# Nanobody variants against a nitrite reductase small subunit

The target is the nitrite reductase (NAD(P)H) small subunit from Micrococcales.

Target sequence: MSATWIPVCTMADLEVERGRAALIEGEQLALFLLSDGSVRAVSNLDPYSGAHVLSRGIVGSRTLVDGTEAPTISSPLHKQAWDLRTGVVLETQGKDDRSIPVFPVGVDGDRILIRWKETS

Starting nanobody (VHH), numbered sequentially along the chain: QVQLVETGGGLVQPGGSLRLSCTASGFTFKYSVMYWVRQAPGKGLEWLSGIDVYYDNKSYARSVKGRFTISRDNAKNTLYLQMNSLQPDDTAVYFCVKVAFDKDTKGLKYYWGQGTQVTVSS

Predicted complex (target, then binder):
């Protein structure tokens, strides 16, 4: 199943702690280059607003109770926030839990690849 | 109130198959990351598989990859685990798990079902 990796952009297309939208199979993803050099990929859809805006949100971090640091993305619209590693919602602003999809990212030279959802 | 109810366990011969179901209520199932976890007699908890939201991205422990398949039906609020090529060391109680973040404690919180027993023996 090596054909499930889809090239989407290059490292030069990304700016540290700025989101970039990408289109894969008709779905919008948000890519984030983090200060440690890693790249994270999540859905661009904010499940609370229904708008594809997460690439325009604010990258941050949150120290969890176990002392680990979670890189985060906050929606620019209503300030919900998600863990960029897992997609688990960390701040709901008083709403129900709505997590977001995450996608494995590969780097091949300067190319950024996304592992698209596995089939059953 | 989160509720998870596992069904589909039972006695099966080595090499056999079972499909477990987990019916969920009390939360928006389609927006939740879900896991299957098992506990063999006298052993600790073993994470087996997880399924993501929207696109059903899936992950598996090495011990079950290729034999077990996680899936979900959001219209029925049901999580599934198809287990093939079962062996005696797959004997365990199998739990459906919802993952959440607890804002008050700043940590992860796990909601567990009651579990369903799977026994593999001749």
């Amino acid at each position: 199943m090596s054909a499930t990796w889809i090239p989407v952009c290059t490292m030069a297309d990304l700016e540290v702690e700025r989101g970039r939208a990408a289109l894969i199979e008709g779905e919008q993803l948000a890519l984030f280059l983090l200060s440690d050099g890693s790249v994270r990929a999540v859905s661009n859809l904010d499940p609370y607003s229904g708008a594809h805006v997460l690439s325009r949100g604010i990258v941050g971090s949150r120290t969890l109770v176990d002392g680990t640091e979670a890189p985060t993305i906050s929606s620019p619209l209503h300030k919900q926030a998600w863990d960029l590693r897992t997609g688990v919602v960390l701040e709901t602003q008083g709403k129900d839990d709505r997590s977001i999809p995450v996608f494995p990212v590969g780097v091949d030279g300067d190319r950024i690849l996304i592992r698209w959802k596995e089939t059953s | 109130q989160v509720q998870l109810v596992e069904t589909g366990g039972g006695l099966v011969q080595p090499g056999g198959s079972l499909r477990l179901s987990c019916t969920a209520s009390g939360f928006t199932f389609k927006y939740s990351v879900m896991y299957w976890v098992r506990q063999a007699p006298g052993k600790g908890l073993e994470w087996l598989s997880g399924i993501d939201v929207y696109y059903d991205n899936k992950s598996y422990a090495r011990s079950v990859k290729g034999r077990f398949t996680i899936s979900r039906d959001n219209a029925k609020n049901t999580l599934y685990l198809q287990m093939n090529s079962l062996q005696p060391d797959d004997t365990a109680v199998y739990f459906c798990v919802k993952v959440a973040f607890d804002k008050d404690t700043k940590g992860l919180k796990y909601y567990w079902g009651q579990g369903t027993q799977v026994t593999v023996s001749s």

All structures and binding outcomes here were predicted computationally rather than measured.

## CDR3 and target Glu91

The first variant put Lys103Asp into the starting nanobody, and predicted binding suffered. In the starting design, Lys103 of CDR3 formed a salt bridge with target Glu91. Aspartate reversed that charge, probably turning attraction into repulsion, although the variant could not be placed on the target reliably enough to check. The starting design remained the current lead.

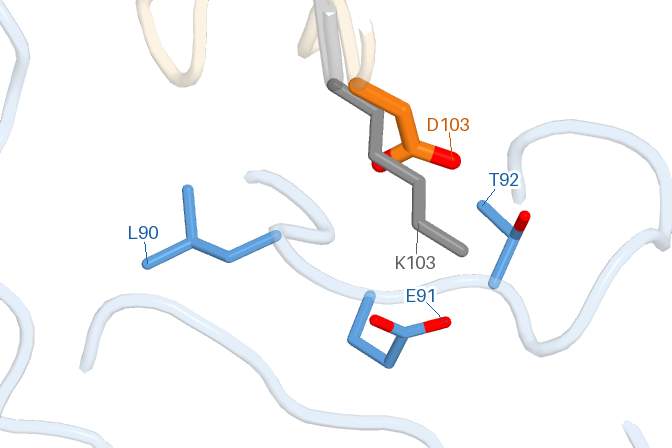
Lys103Asp beside target Leu90, Glu91 and Thr92, with the old side chain gray, the new one orange and target residues blue. The close-ups each come from a single predicted structure, whose polar contacts are dashed; the text follows the consensus of the predictions, so the two can differ.

The modelled interaction of the Lys103Ile variant lost strength against the current lead. No dependable structure emerged here either. Isoleucine is uncharged and would not repel target Glu91, so this result suggested that giving up the salt bridge was costly in itself.

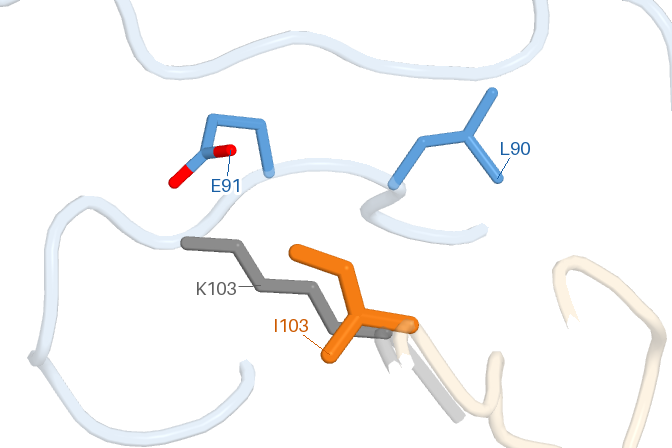
Lys103Ile beside target Leu90 and Glu91.

## The loops along target residues 98–103 and Leu90

Against the current lead, the Val53Asp+Tyr54Ile variant lost on predicted affinity. In CDR2, Val53 had rested against target Ser99, Ile100 and Pro101, and Tyr54 against the same proline. The new arrangement was uncertain. Pressing a carboxylate onto that largely nonpolar patch would mean stripping away its water for little return, but this pair could not separate that cost from losing the tyrosine ring.

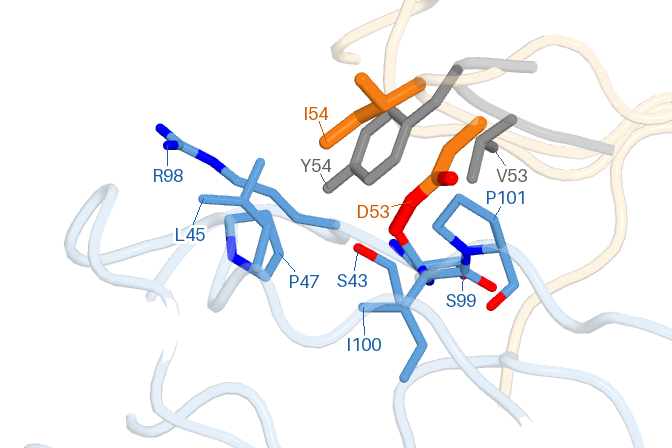
Val53Asp+Tyr54Ile with nearby target residues, including Ser99, Ile100 and Pro101.

The next variant carried Phe101Leu+Thr105Val in CDR3, and computed affinity decreased relative to the current lead. Phe101 had lain against target Leu64 and Leu90, while Thr105 only grazed target Val65. A smaller leucine may have covered the hydrophobic patch less well than the ring did. With both substitutions made together and no trustworthy structure, that remained an inference.

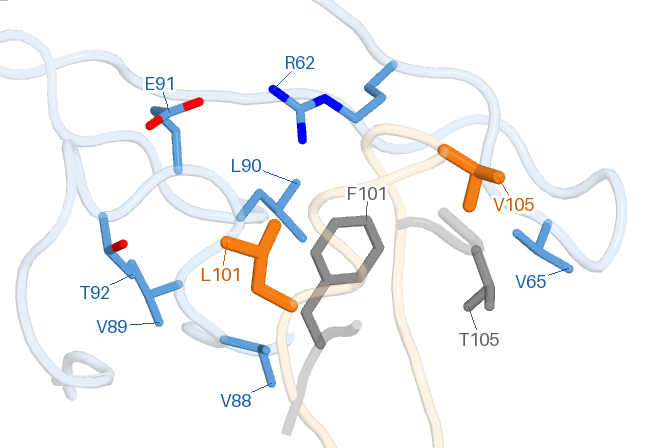
Phe101Leu+Thr105Val near target Arg62, Val65, Val88 and Leu90.

As a result of Tyr31Gln in CDR1, predicted affinity decreased. Tyr31 had leaned on target Arg98 and made a backbone-to-backbone hydrogen bond with target Ser99. Glutamine's contacts could not be established, but its backbone could in principle make the same bond. The likelier loss was the flat ring, a good partner for an arginine side chain.

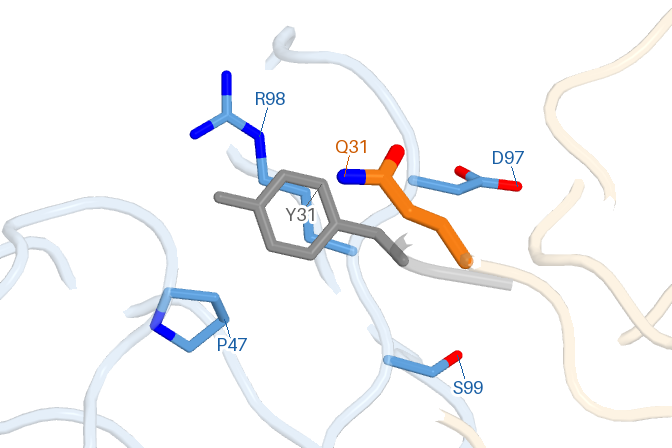
Tyr31Gln with target Pro47, Asp97, Arg98 and Ser99.

With Asn57Asp+Gly107Thr, modelled binding came out weaker than for the current lead. Asn57 in CDR2 had hydrogen-bonded to the backbone of target Val102 and touched target Phe103, while Gly107 in CDR3 just brushed target Val65. The variant had no clear binding geometry. A new charge near binder Asp52 could have been unfavorable, or threonine could have restricted a loop shape that glycine allowed.

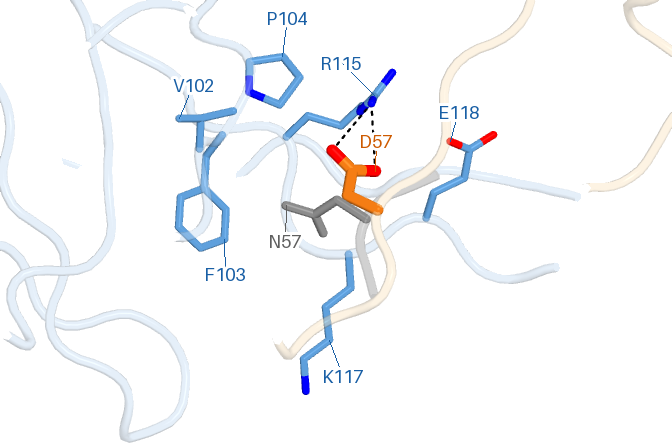
Asn57Asp near target Val102, Phe103, Pro104 and Lys117.

For Tyr54Ser, predicted binding was essentially unaffected. Serine still contacted target Pro101, as the tyrosine had, so a ring seemed unnecessary here. Elsewhere, binder Val33 gained contact with target Val88 and binder Asp56 with target Lys117, while binder Tyr55 lost its hydrogen bond to target Glu27 and its packing against Glu27 and Pro101. These shifts may have cancelled out, and the substitution was not kept.

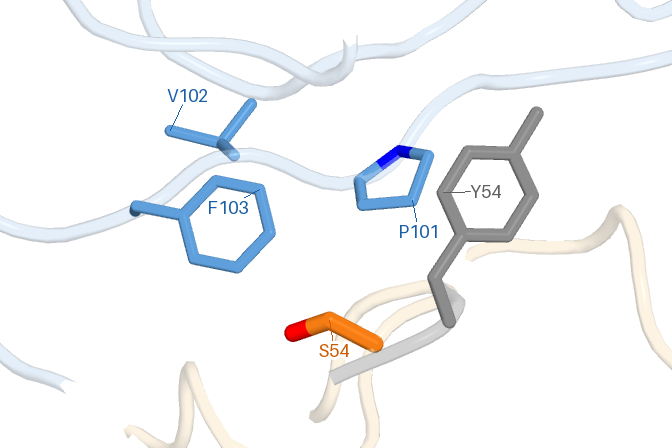
Tyr54Ser near target Pro101, Val102 and Phe103, with the old binder laid onto the new pose.

The computed interaction of the Ala100Ser+Phe101Tyr variant gained strength over the current lead. In CDR3, Ala100 had only skimmed target Val88 and Asp97, whereas serine hydrogen-bonded to Asp97. Tyr101 kept the ring contact with target Leu90, though not with Leu64 in this model. A small hydroxyl suits a neighboring carboxylate, making the new bond a plausible explanation, but the pair did not show which substitution mattered. Both were carried forward in the new lead.

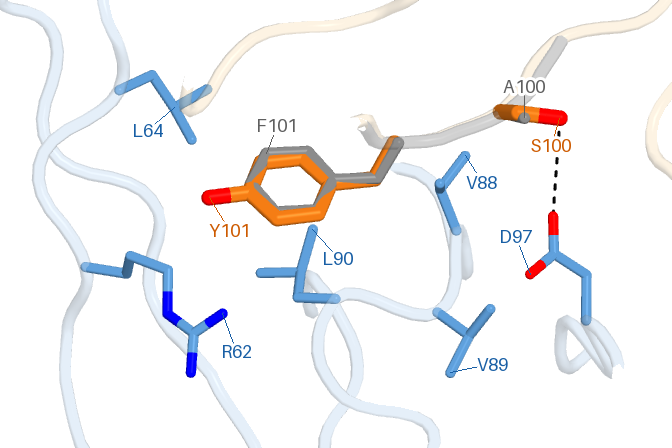
Ala100Ser+Phe101Tyr among target Arg62, Leu64, Val88, Leu90 and Asp97.

## CDR2 and CDR1 around target Pro101 and Arg98

Against the current lead, the Asn57Ser variant roughly tied on predicted affinity. The shorter serine gave up asparagine's hydrogen bond to the target Val102 backbone and its contact with Phe103, making only a glancing approach to target Lys117. Those interactions apparently contributed little overall, a reminder that a visible hydrogen bond need not be a valuable one. Asn57 stayed.

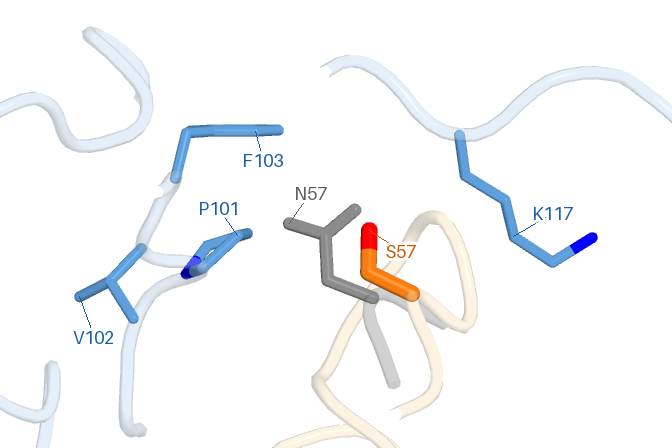
Asn57Ser with target Pro101, Val102, Phe103 and Lys117.

Asp52Phe+Asn57Met went into CDR2 next, and expected affinity decreased relative to the current lead. Both original residues had hydrogen-bonded to the backbone of target Val102, with Asp52 also against target Pro101 and Asn57 against target Phe103. The variant's placement was unresolved. Since serine had been tolerated at 57, crowding by the larger side chains seemed a better guess than the loss of asparagine's bond.

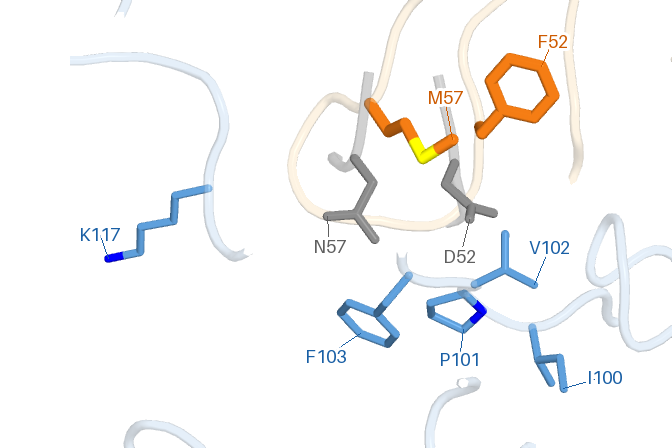
Asp52Phe+Asn57Met beside target Ile100, Pro101, Val102 and Phe103.

As a result of Val53Asp+Lys106Gly, predicted affinity fell sharply. Val53 had covered target Ser99 through Pro101, and Lys106 in CDR3 had paired its backbone with that of target Val65. No credible complex was obtained. Glycine can still make backbone hydrogen bonds, which cast suspicion on the charge at 53, though a floppier CDR3 might also have contributed.

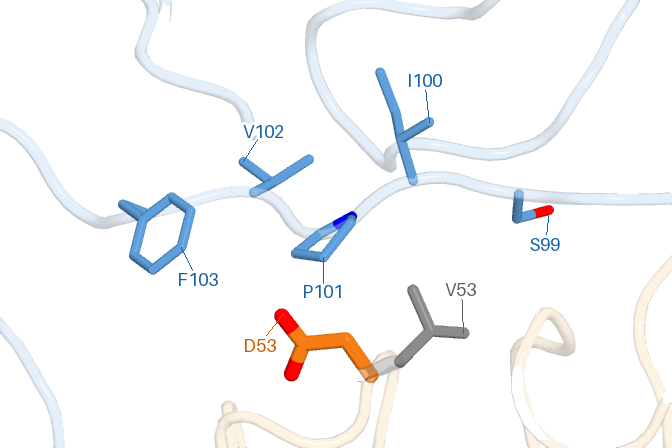
Val53Asp facing target residues Ser99 through Phe103.

With Tyr31Gly, computed binding came out weaker than for the current lead. Glycine removed the side chain that had lain against target Arg98 and may have loosened the backbone that bonded to target Ser99. The geometry was too uncertain to confirm this, but the result agreed with Tyr31Gln in pointing to the ring.

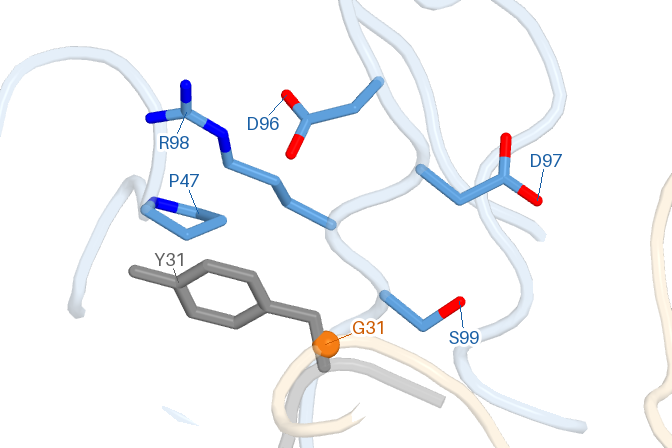
Tyr31Gly near target Pro47 and Asp96 through Ser99.

With Tyr31Asp+Tyr55Glu, predicted binding suffered badly. Besides the Tyr31 ring on target Arg98, this removed Tyr55 of CDR2, which had hydrogen-bonded to target Glu27 and nestled among Glu27, Pro101, Phe103 and Lys117. The new side chains could not be located with confidence. Lost packing was probably compounded by putting negative charges near target Asp96, Asp97 and Glu27.

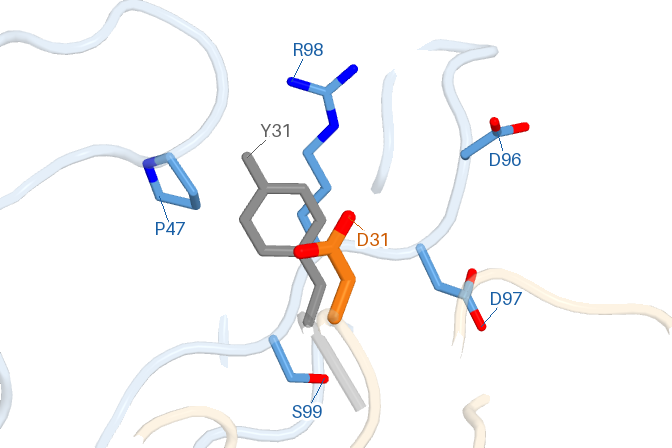
Tyr31Asp beside target Pro47, Asp96, Asp97, Arg98 and Ser99.

The modelled interaction of the Tyr55Val+Thr105Leu variant kept about the strength of the current lead. Valine retained contact with target Pro101 and Phe103 while giving up Glu27 and Lys117. Leucine at 105, like threonine, hardly reached target Val65. A modest hydrophobic side chain therefore appeared sufficient at 55, at least in this pairing. Neither substitution was adopted.

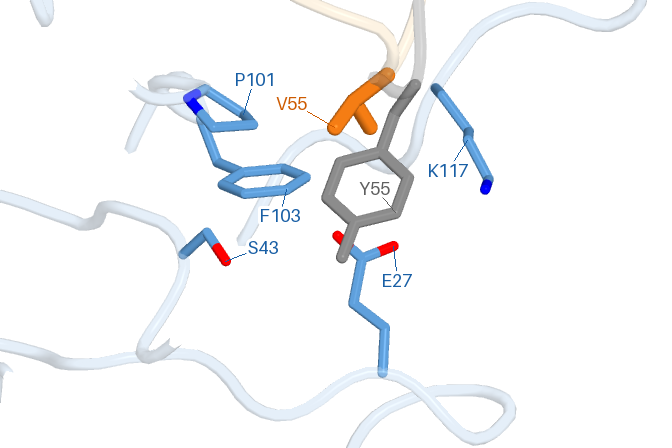
Tyr55Val with target Glu27, Ser43, Pro101, Phe103 and Lys117.

## CDR3 and CDR2 from target Glu91 to Val102

Against the current lead, the Lys103Tyr variant lost on predicted affinity. Tyrosine can donate a hydrogen bond, but it lacks the positive charge that paired lysine with target Glu91. Its own contacts remained undetermined. Acidic, aliphatic and aromatic replacements had now all fared worse, which supported the salt bridge as the useful feature.

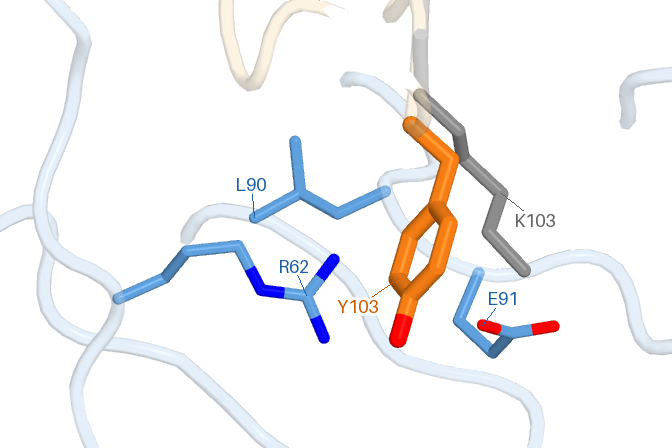
Lys103Tyr near target Arg62, Leu90 and Glu91.

Asp52Gly was then made in CDR2, and computed affinity increased greatly relative to the current lead. Aspartate had touched target Pro101 and hydrogen-bonded to the Val102 backbone, whereas glycine made no persistent target contact. Binder Val33 gained packing against target Val88, but binder Thr28 lost its hydrogen bond to target Asp96 and binder Tyr55 its packing against target Glu27.

These contacts did not explain so large a gain. Perhaps partly burying the aspartate had cost more than its hydrogen bond repaid, or glycine let the loop settle better. Asp52Gly was carried forward in the new lead.

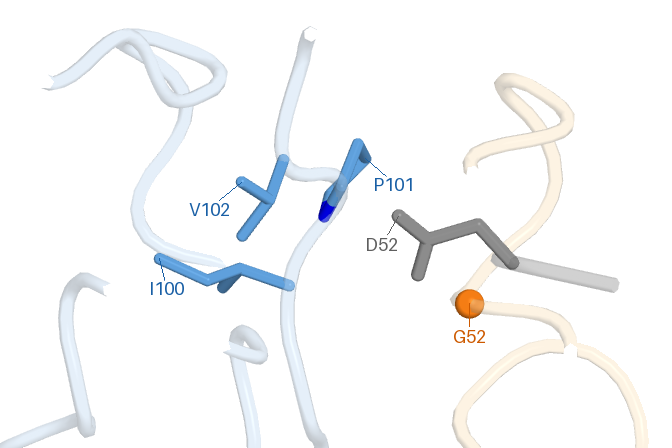
Asp52Gly beside target Ile100, Pro101 and Val102.

As a result of Ser100Gly in CDR3, predicted affinity dropped steeply. Serine's hydrogen bond to target Asp97 gave way to a marginal contact, and binder Lys106 lost its backbone bond to target Val65. Binder Val99 newly met target Val88, and binder Tyr101 gained packing and a hydrogen bond with target Glu91, evidently without compensating. Serine may have both anchored CDR3 and held its shape better than flexible glycine, and it was retained.

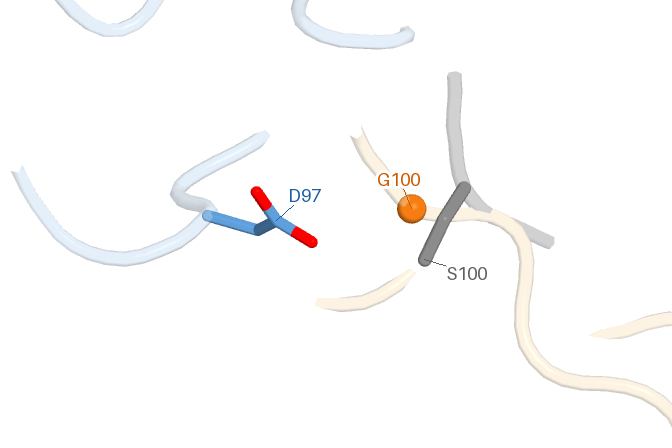
Ser100Gly next to target Asp97.

With Val53Asp alone, modelled binding came out far weaker than for the current lead. Valine's fit against target Ser99, Ile100 and Pro101 was replaced by no well-defined arrangement. This isolated a substitution previously seen only in pairs and showed that it could do the damage by itself, most likely because the patch offers a carboxylate no compensating charge. Val53 was kept.

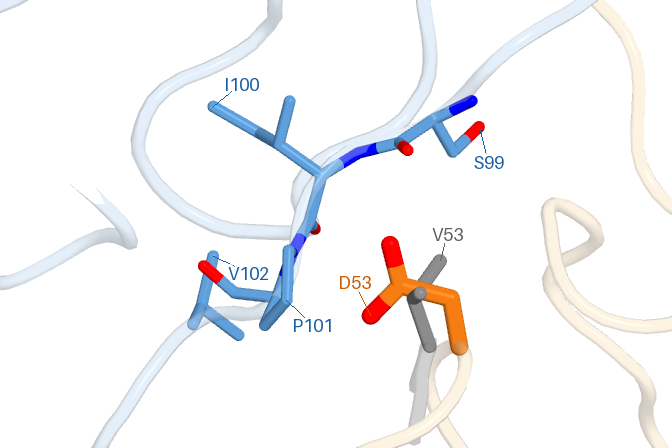
Val53Asp with target Ser99, Ile100, Pro101 and Val102.

## The whole interface

The best design overall was Asp52Gly+Ala100Ser+Phe101Tyr. Its predicted binding was far better than that of the starting nanobody, and its interface was modelled with moderate confidence.

Final sequence: QVQLVETGGGLVQPGGSLRLSCTASGFTFKYSVMYWVRQAPGKGLEWLSGIGVYYDNKSYARSVKGRFTISRDNAKNTLYLQMNSLQPDDTAVYFCVKVSYDKDTKGLKYYWGQGTQVTVSS

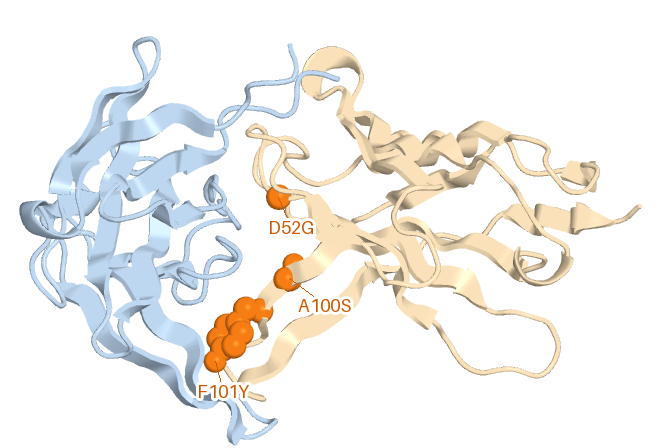
The whole final complex, with the target pale blue, the binder pale orange and the side chains that differ from the start as orange spheres.

In CDR3, the predictions favored partners for the target's acidic residues: a positive side chain at 103 for Glu91 and a small hydroxyl at 100 for Asp97. An aromatic ring at 101 appeared to suit target Leu90, and in the final model it also reached Arg62 and Leu64. That model further paired binder Lys98 with target Asp97, binder Lys58 with target Glu118, binder Val33 with target Val88, and the binder Lys106 backbone with target Val65, though none of these was tested alone.

In CDR1 and CDR2, they favored tyrosine at 31 against target Arg98, a compact hydrophobic residue at 53 against target Ser99 through Pro101, and glycine over aspartate at 52. Binder positions 54, 55, 57 and 105 each tolerated at least one replacement.

The predictions argued against acidic residues at 53 and 103, and probably at 31, as well as against stripping the ring from 31, the charge from 103 or the side chain from 100. Adding bulk at 52 and 57 together was also disfavored.